# Shaping a nanobody against a cyanobacterial YCII-related protein

The target is a YCII-related domain-containing protein from Cyanobacteriota.

Target sequence: MAWFIKHETFTPQTAELSLDQRRPHLEAHRAWVEQQGAEGRRIRSGFLVDEQRRPGGGGLLIFEAASYTEALAWVQQDPMIQAGLVSWTLQQWIPVSGDGWP

Starting nanobody, numbered sequentially along its chain: DVQLVESGGGLVQAGGSLRLSCAASGFTFSDAQMYWGRQAPGKGREWVSFITAKGGITAYASSVKGRFTISRDNAKNTLYLQMNNLKPEDTALYYCAKLSKTSKSRSYSWGQGTQVTVSS

A model of the two together, with the target as the first chain:
Amino acid sequence: MAWFIKHETFTPQTAELSLDQRRPHLEAHRAWVEQQGAEGRRIRSGFLVDEQRRPGGGGLLIFEAASYTEALAWVQQDPMIQAGLVSWTLQQWIPVSGDGWP
Amino acid sequence: DVQLVESGGGLVQAGGSLRLSCAASGFTFSDAQMYWGRQAPGKGREWVSFITAKGGITAYASSVKGRFTISRDNAKNTLYLQMNNLKPEDTALYYCAKLSKTSKSRSYSWGQGTQVTVSS
């Protein structure tokens, strides 16, 4: 088992949607993450803020998977990605120092 | 052209139930994530519920969670909203929507809506 990080940001086209129009997709993402966690996948989900705690740095999903191929297939089940609302990257995290799972 | 036609609205007493339908055409319904919204008198539009293309993930506004159930029948190109334990604050024009995506934009296509009025 290995650790992967998906980093995502809203596309410029998504910025044209109001907060109300984006909110159901954010809730669908949260529901999907909760369901997957309840089924046994180890996941942490959050978003990045700047020094003034302003959002805009994007969302992070940190999770365990058997391989990059499995991780890639799995993240594409995310309703946010299926709706085409985010640009995203997927990278494996290779621990160098520190203890335990993040 | 995308067409979304809502039906099933009406007048109902508080505590009652209604089932709304949305007939969809002009796009591949089974590939689309779908959404219910509503607009009450004197308020802006608010989202109500969401369902993924295959129906495996749903989401609800906190005000309706536990009372409303979104579902879909991809063979009939129809979206549903089962509304139970209705309250006067649920009175609104209810409409279904789909997200339209192009390389240039993201926008919603909306139906005309069906009126739900809940009396006390």

All structures and binding outcomes here are computed predictions, not measurements.

## CDR3 and the base of CDR2

Problem: What happens when the binder's CDR3 loop takes the substitution threonine 102 to tyrosine?

Solution: Predicted binding is greatly reduced, and the starting nanobody remains the working design. Thr102 has no lasting contact with the target, and the tyrosine variant cannot be placed reliably, so the contacts do not explain the loss.

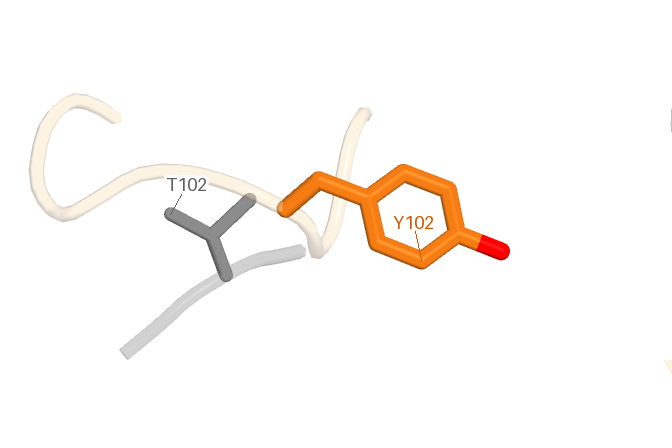
Threonine 102 (gray) to tyrosine (orange), laid onto the earlier pose, with no target residue (blue in other close-ups) near enough to draw. The close-ups each come from a single predicted structure, whose polar contacts are dashed; the text counts only contacts that most of the models share.

Problem: At the base of CDR2, how does phenylalanine 50 to isoleucine fare?

Solution: Predicted binding is greatly improved, and Ile50 enters the working design. Both side chains rest against the target's Pro24, His25 and Ala28, so the differences lie elsewhere. Binder Gln33 gains a hydrogen bond to target His25, the backbone of binder Gly56 bonds to target Gln35, and binder Ile57 reaches target Ala31. Binder Lys65 also no longer sits near the like charge of target Arg30. The smaller hydrophobic side chain may let the surrounding surfaces settle together.

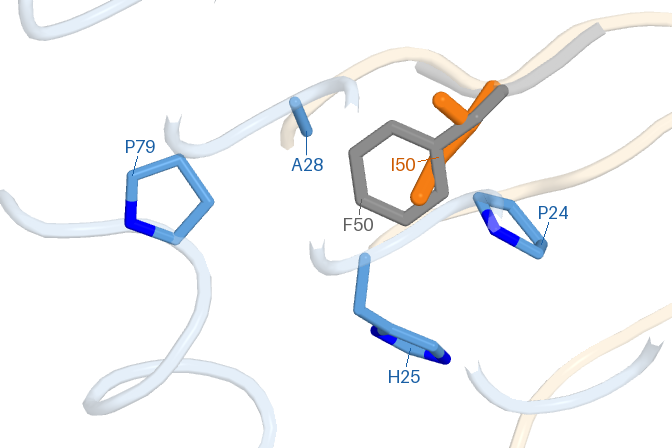
Phenylalanine 50 to isoleucine, beside target Pro24, His25, Ala28 and Pro79.

Problem: Back in CDR3, what follows from arginine 106 to valine?

Solution: This greatly improves predicted binding, and Val106 is carried forward. Arginine touches the target's Gln13, Leu17 and Leu85 and makes hydrogen bonds with its Glu16 and Gly84. Valine keeps only the Gln13 and Leu17 contacts, and binder Gln33 loses its bond to target His25. A compact, nonpolar group probably suits the surface around Leu17 better than a long, charged one, even at the cost of hydrogen bonds.

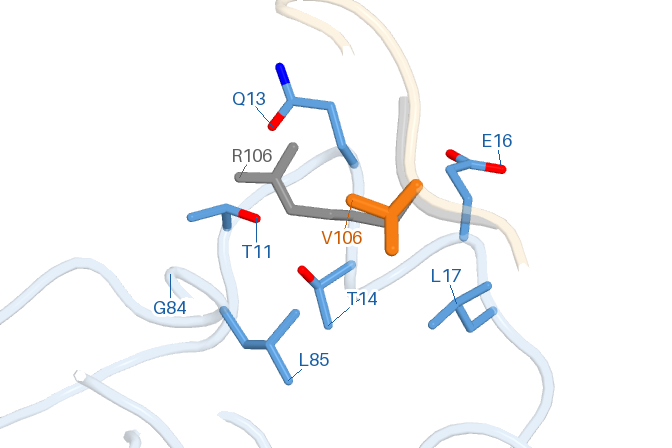
Arginine 106 to valine, among target residues including Gln13, Glu16, Leu17, Gly84 and Leu85.

## CDR1 and its neighbouring loops

Problem: What comes of combining glutamine 33 to phenylalanine in CDR1, glycine 55 to tyrosine in CDR2 and lysine 101 to tryptophan in CDR3?

Solution: Predicted binding is improved, and all three join the working design. Binder Gln33 and Lys101 hydrogen-bond to the target backbone at Pro79 and Ala83, respectively. After the change, Phe33 lies against target His25, Pro79, Gln82 and Ala83, while Trp101 covers target Gly84 and Leu85. Tyr55 reaches target Gln77 and Gln82, where glycine has no stable contact.

Binder Tyr35 and Val106 also gain hydrogen bonds, to target His25 and Gln13 respectively, while CDR2 lets go of target Ala31 and Gln35. Broad aromatic faces plausibly suit this largely nonpolar patch, but no single substitution can take the credit.

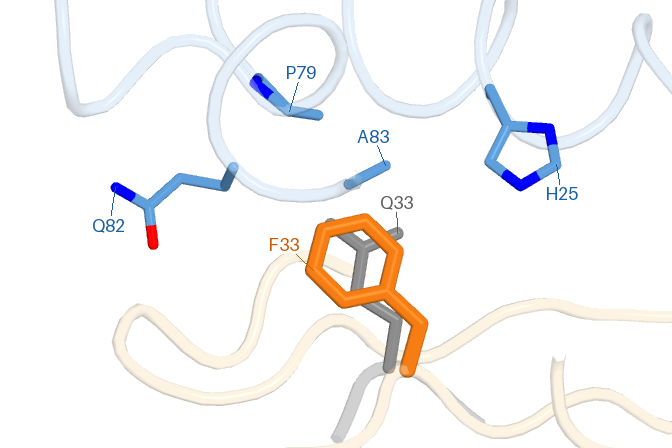
Glutamine 33 to phenylalanine, with target His25, Pro79, Gln82 and Ala83.

Problem: Suppose phenylalanine 33 to leucine comes with two CDR2 substitutions, isoleucine 50 to asparagine and threonine 52 to asparagine. What then?

Solution: Predicted binding is sharply reduced, so none is kept. The original side chains together cover a target patch that includes Pro24, His25, Ala28 and Pro79, and the variant finds no dependable placement. Polar amides may be costly to bury there, though their effect cannot be separated from the loss of the ring.

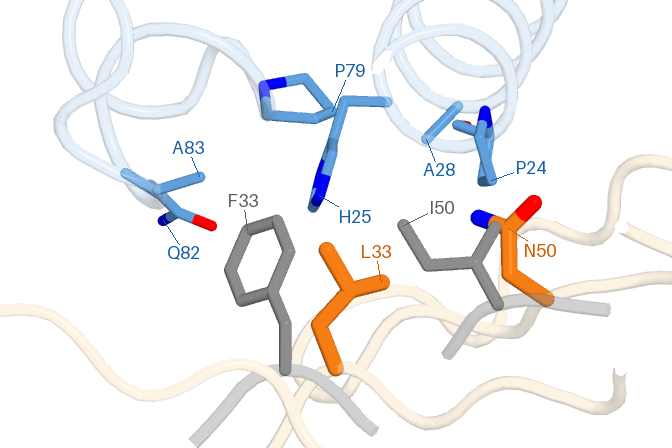
Phenylalanine 33 to leucine and isoleucine 50 to asparagine, near target Pro24, His25, Ala28 and Pro79.

## The CDR3 flank and position 50

Problem: How does CDR3 respond to valine 106 to asparagine?

Solution: Predicted binding is reduced by a wide margin, and valine stays. Val106 touches target Thr14 and Leu17 and shares a backbone-to-backbone hydrogen bond with target Gln13. Asparagine still meets Leu17 and bonds to the Gln13 backbone, but loses Thr14. Binder Trp47, Leu99 and Trp101 lose contacts too. Since the two residues are similar in size, valine's nonpolar, branched character seems to matter.

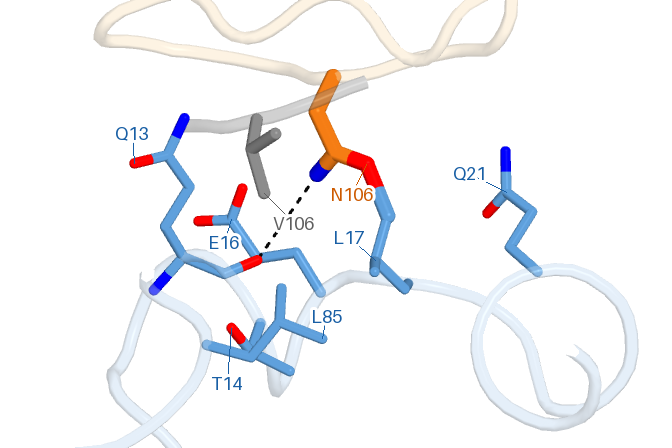
Valine 106 to asparagine, with nearby target residues including Gln13, Thr14 and Leu17.

Problem: Further along CDR3, what does tyrosine 108 to serine do?

Solution: It greatly reduces predicted binding and is dropped. Tyrosine lies against target Leu17 and Gln21 and hydrogen-bonds to the Gln21 backbone. Serine still bonds to Gln21 but offers none of that packing, and binder Val106 loses its backbone bond to target Gln13. New contacts elsewhere do not compensate, which suggests that the ring's reach and surface are important.

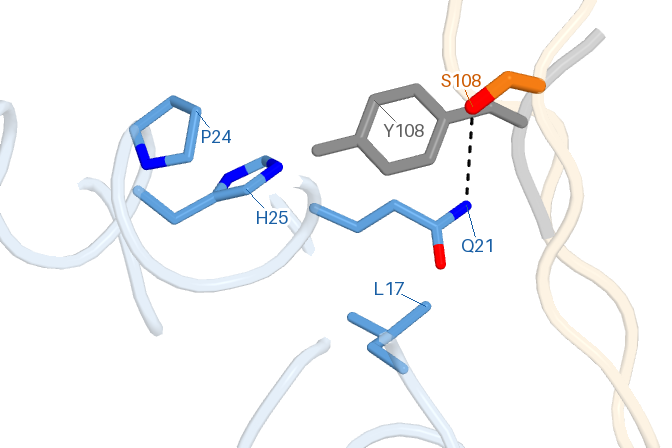
Tyrosine 108 to serine, beside target Leu17, Gln21, Pro24 and His25.

Problem: With the loops as they now stand, what is the effect of isoleucine 50 to phenylalanine, restoring the starting residue?

Solution: Predicted binding is greatly reduced, so Ile50 remains. Isoleucine fits against target Pro24, His25 and Ala28, whereas the phenylalanine variant has no trustworthy bound arrangement. The starting nanobody does accommodate this ring, but both comparisons favor isoleucine, perhaps because space here is tight.

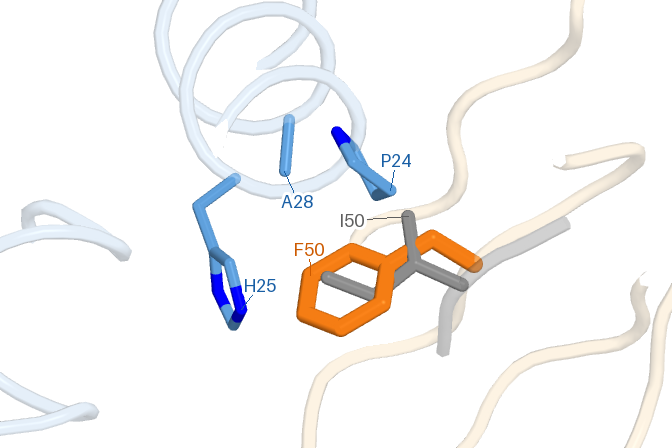
Isoleucine 50 to phenylalanine, facing target Pro24, His25 and Ala28.

Problem: And if isoleucine 50 to phenylalanine arrives alongside serine 103 to aspartate and tyrosine 108 to phenylalanine in CDR3?

Solution: Again predicted binding is greatly reduced, and the working design stands. Ser103 only grazes target Gln13, while Tyr108 has a hydrogen-bonding hydroxyl that phenylalanine lacks. The variant's position is too uncertain to assign new contacts. Phe50 alone causes a large loss, so this trial says little about the other two substitutions.

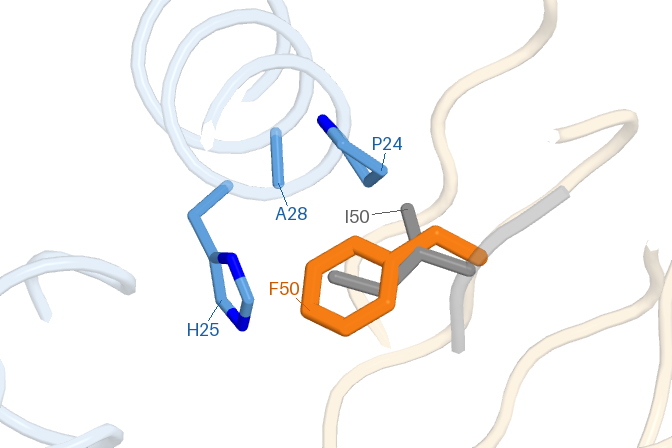
Isoleucine 50 to phenylalanine within the combined variant, with target Pro24, His25 and Ala28.

## Around the target's His25 and Pro79

Problem: In CDR1, how does phenylalanine 33 to histidine turn out?

Solution: Predicted binding is reduced, and Phe33 is retained. Histidine keeps contact with target Gln82 and Ala83 and hydrogen-bonds to the target's Pro79 backbone, but gives up phenylalanine's packing against His25 and Pro79. Binder Ile50 also loses target His25, although binder Leu99 and Tyr108 pick it up. The site appears to reward nonpolar coverage more than an added hydrogen bond.

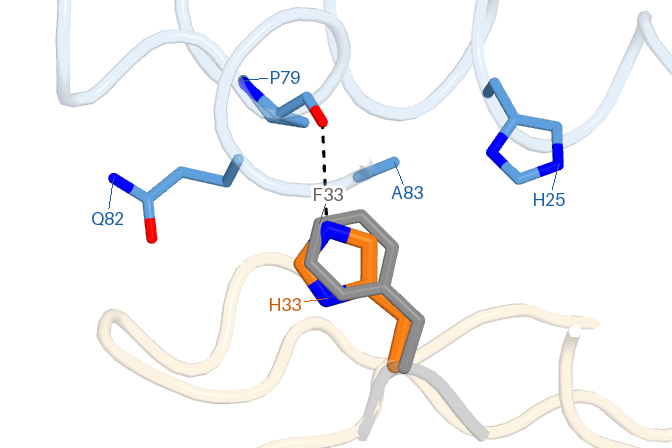
Phenylalanine 33 to histidine, among target His25, Pro79, Gln82 and Ala83.

Problem: Take tyrosine 35 to arginine in CDR1, isoleucine 57 to valine in CDR2 and lysine 104 to arginine in CDR3. What is their joint effect?

Solution: Together they greatly reduce predicted binding and are set aside. Tyr35 rests on target Pro24 and His25 and hydrogen-bonds to the latter. Ile57 meets target Ala28, Trp32 and Pro79, while Lys104 merely brushes target Pro12 and Gln13. No reliable complex emerges for the variant. Burying a charge at position 35 is one possible cause, but it is not tested alone.

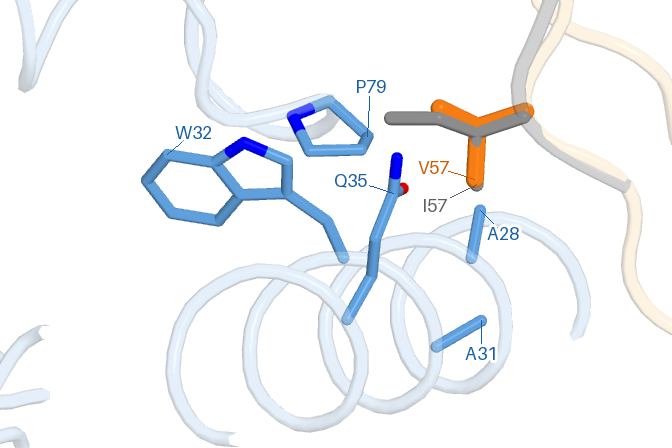
Isoleucine 57 to valine, laid onto the earlier pose, with target Ala28, Ala31, Trp32, Gln35 and Pro79.

## Along CDR3 and CDR2

Problem: What does a positive charge in CDR3 do, through serine 103 to lysine?

Solution: Predicted binding is essentially unchanged, and the working design keeps serine. Either residue only skims target Gln13, so the longer side chain probably stays in solvent.

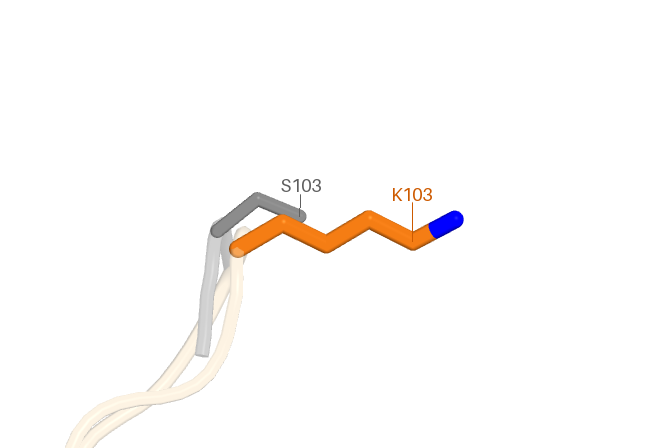
Serine 103 to lysine, with no target residue close enough to draw.

Problem: What about a positive charge three residues along, with valine 106 to arginine?

Solution: Here predicted binding is reduced, and Val106 holds its place. Valine's contacts with target Gln13, Thr14 and Leu17 disappear, and arginine forms no lasting replacements. Binder Trp101 also leaves target Gly84 and Leu85. Arginine reaches those same residues in the starting nanobody, so the two large side chains may compete, though valine is favored even without Trp101.

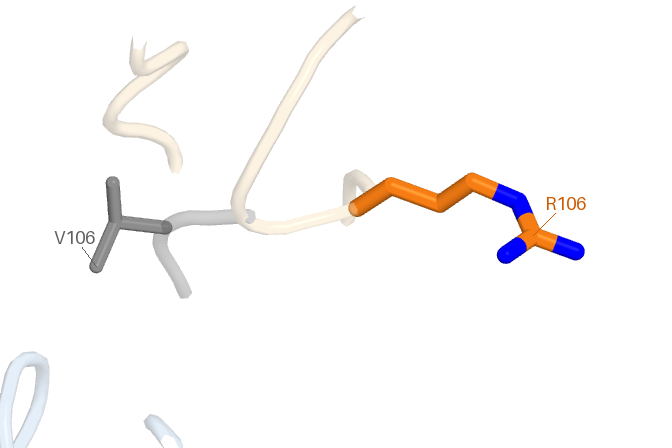
Valine 106 to arginine, with the old binder laid onto the new pose and no target residue near enough to draw.

Problem: In CDR2, where does threonine 52 to isoleucine lead?

Solution: Predicted binding is strongly reduced, so threonine stays. Thr52 sits against target Pro79, and the isoleucine variant cannot be positioned with any certainty. Both residues branch close to the backbone, which points to the extra bulk or the missing hydroxyl, but the contacts cannot tell which.

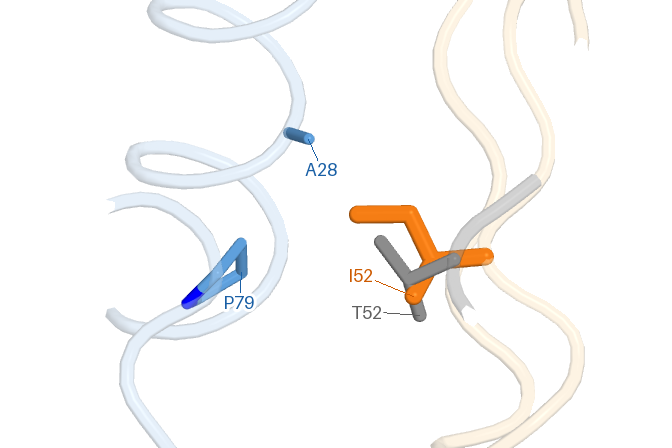
Threonine 52 to isoleucine, near target Ala28 and Pro79.

Problem: How does serine 103 to asparagine in CDR3 compare with the working design?

Solution: It leaves predicted binding about the same and is not adopted. Like serine and lysine, asparagine hardly reaches target Gln13, consistent with a side chain that contributes little to the interface.

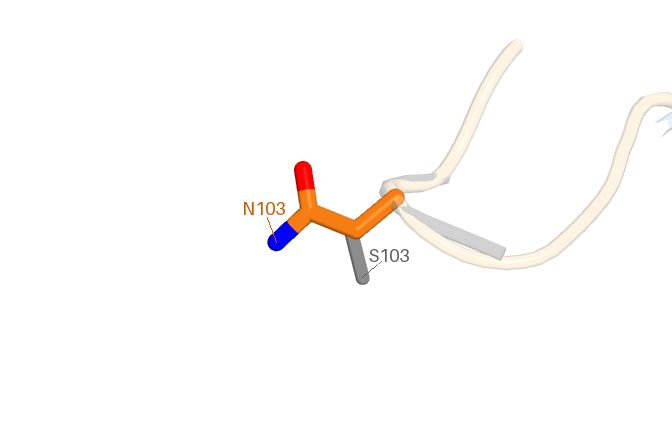
Serine 103 to asparagine, with no target residue within drawing range.

Problem: What results from tyrosine 55 to glutamine in CDR2?

Solution: Predicted binding is practically unchanged, and Tyr55 remains. Tyrosine leans on target Gln77 and Gln82, whereas glutamine hydrogen-bonds to the target's Trp32 and Gln77 backbone. Binder Val106 also gains contact with target Leu85. At this partly polar spot, hydrogen bonding and packing seem to be a fair exchange.

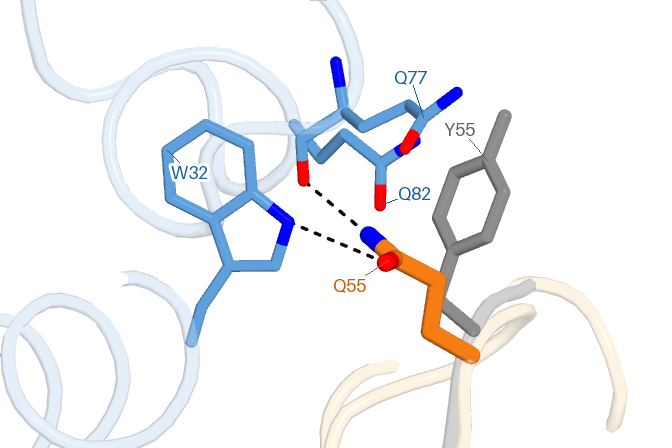
Tyrosine 55 to glutamine, with target Trp32, Gln77 and Gln82.

Problem: Within CDR3, what do leucine 99 to isoleucine, serine 105 to threonine and tyrosine 108 to phenylalanine add up to?

Solution: They reduce predicted binding, and none is carried forward. Leu99 presses against target Leu85, which isoleucine only brushes. Phe108 keeps packing against target Gln21 but loses tyrosine's hydrogen bond there and its contact with target Leu17. Position 105 scarcely meets the target either way, and binder Val106 loses its backbone bond. Several small losses may accumulate, though their shares are unknown.

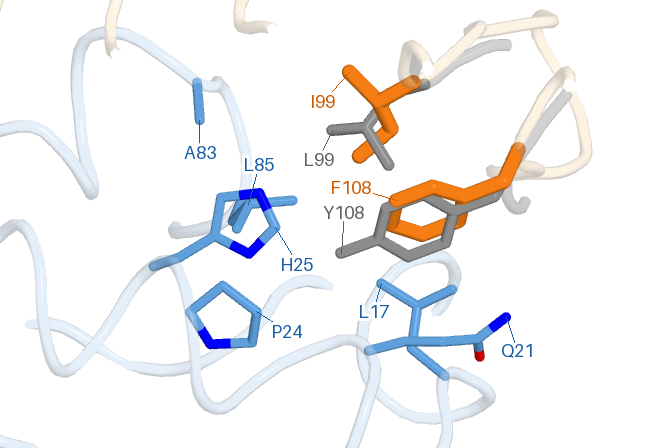
Tyrosine 108 to phenylalanine and leucine 99 to isoleucine, near target Leu17, Gln21, His25 and Leu85.

Problem: What happens when threonine 52 to isoleucine in CDR2 accompanies leucine 99 to threonine and tryptophan 101 to tyrosine in CDR3?

Solution: Predicted binding is greatly reduced, leaving the working design as it is. The original residues cover target Pro79, Gly84 and Leu85, and the variant settles into no convincing complex. Ile52 produces a large loss by itself, so the CDR3 substitutions cannot be judged separately.

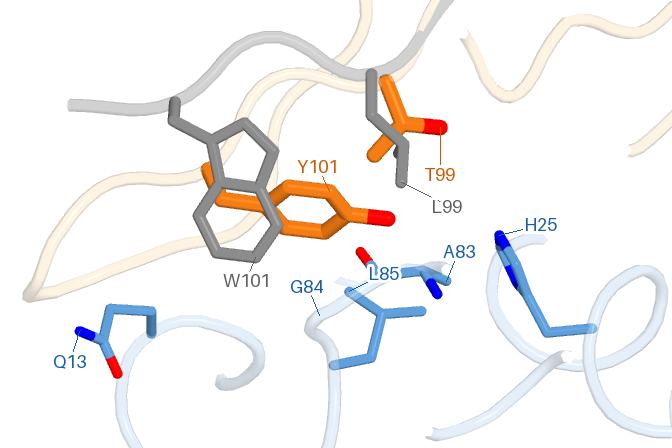
Tryptophan 101 to tyrosine and leucine 99 to threonine, laid onto the earlier pose, with target Gln13, His25, Ala83, Gly84 and Leu85.

## The whole interface

The best design overall carries Phe33, Ile50, Tyr55, Trp101 and Val106. Its predicted binding is greatly improved over the start, and its interface is modelled with confidence.

Final sequence: DVQLVESGGGLVQAGGSLRLSCAASGFTFSDAFMYWGRQAPGKGREWVSIITAKYGITAYASSVKGRFTISRDNAKNTLYLQMNNLKPEDTALYYCAKLSWTSKSVSYSWGQGTQVTVSS

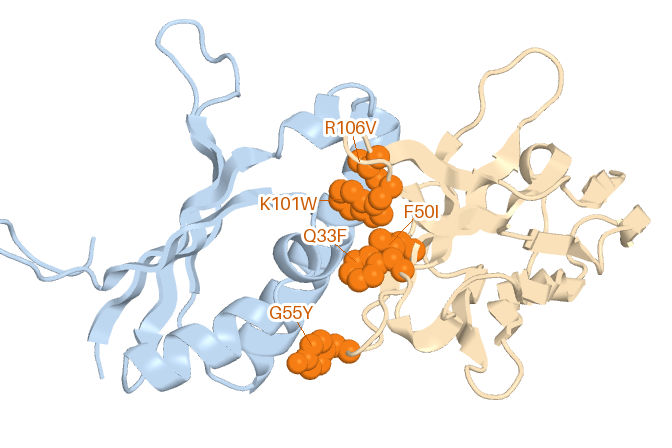
The final complex, with the target pale blue, the binder pale orange and side chains that differ from the start as orange spheres.

The predictions favor compact, nonpolar side chains at two binder positions: Ile50 against the target's Pro24, His25 and Ala28, and Val106 against its Thr14 and Leu17. They also favor aromatic rings, with Phe33 over target His25 and Pro79 and Tyr108 along target Leu17 and Gln21, and the small Thr52 beside target Pro79. Binder Tyr35, Trp47, Ile57, Leu99 and Trp101 supply further packing, although none is tested alone. Position 55 accepts tyrosine or glutamine, and position 103 accepts serine, lysine or asparagine.

The predictions argue against phenylalanine at binder position 50, isoleucine at 52, tyrosine at 102, histidine at 33, serine at 108, and asparagine or arginine at 106. At the main contact positions, they favor well-fitted packing that a hydrogen bond alone does not replace.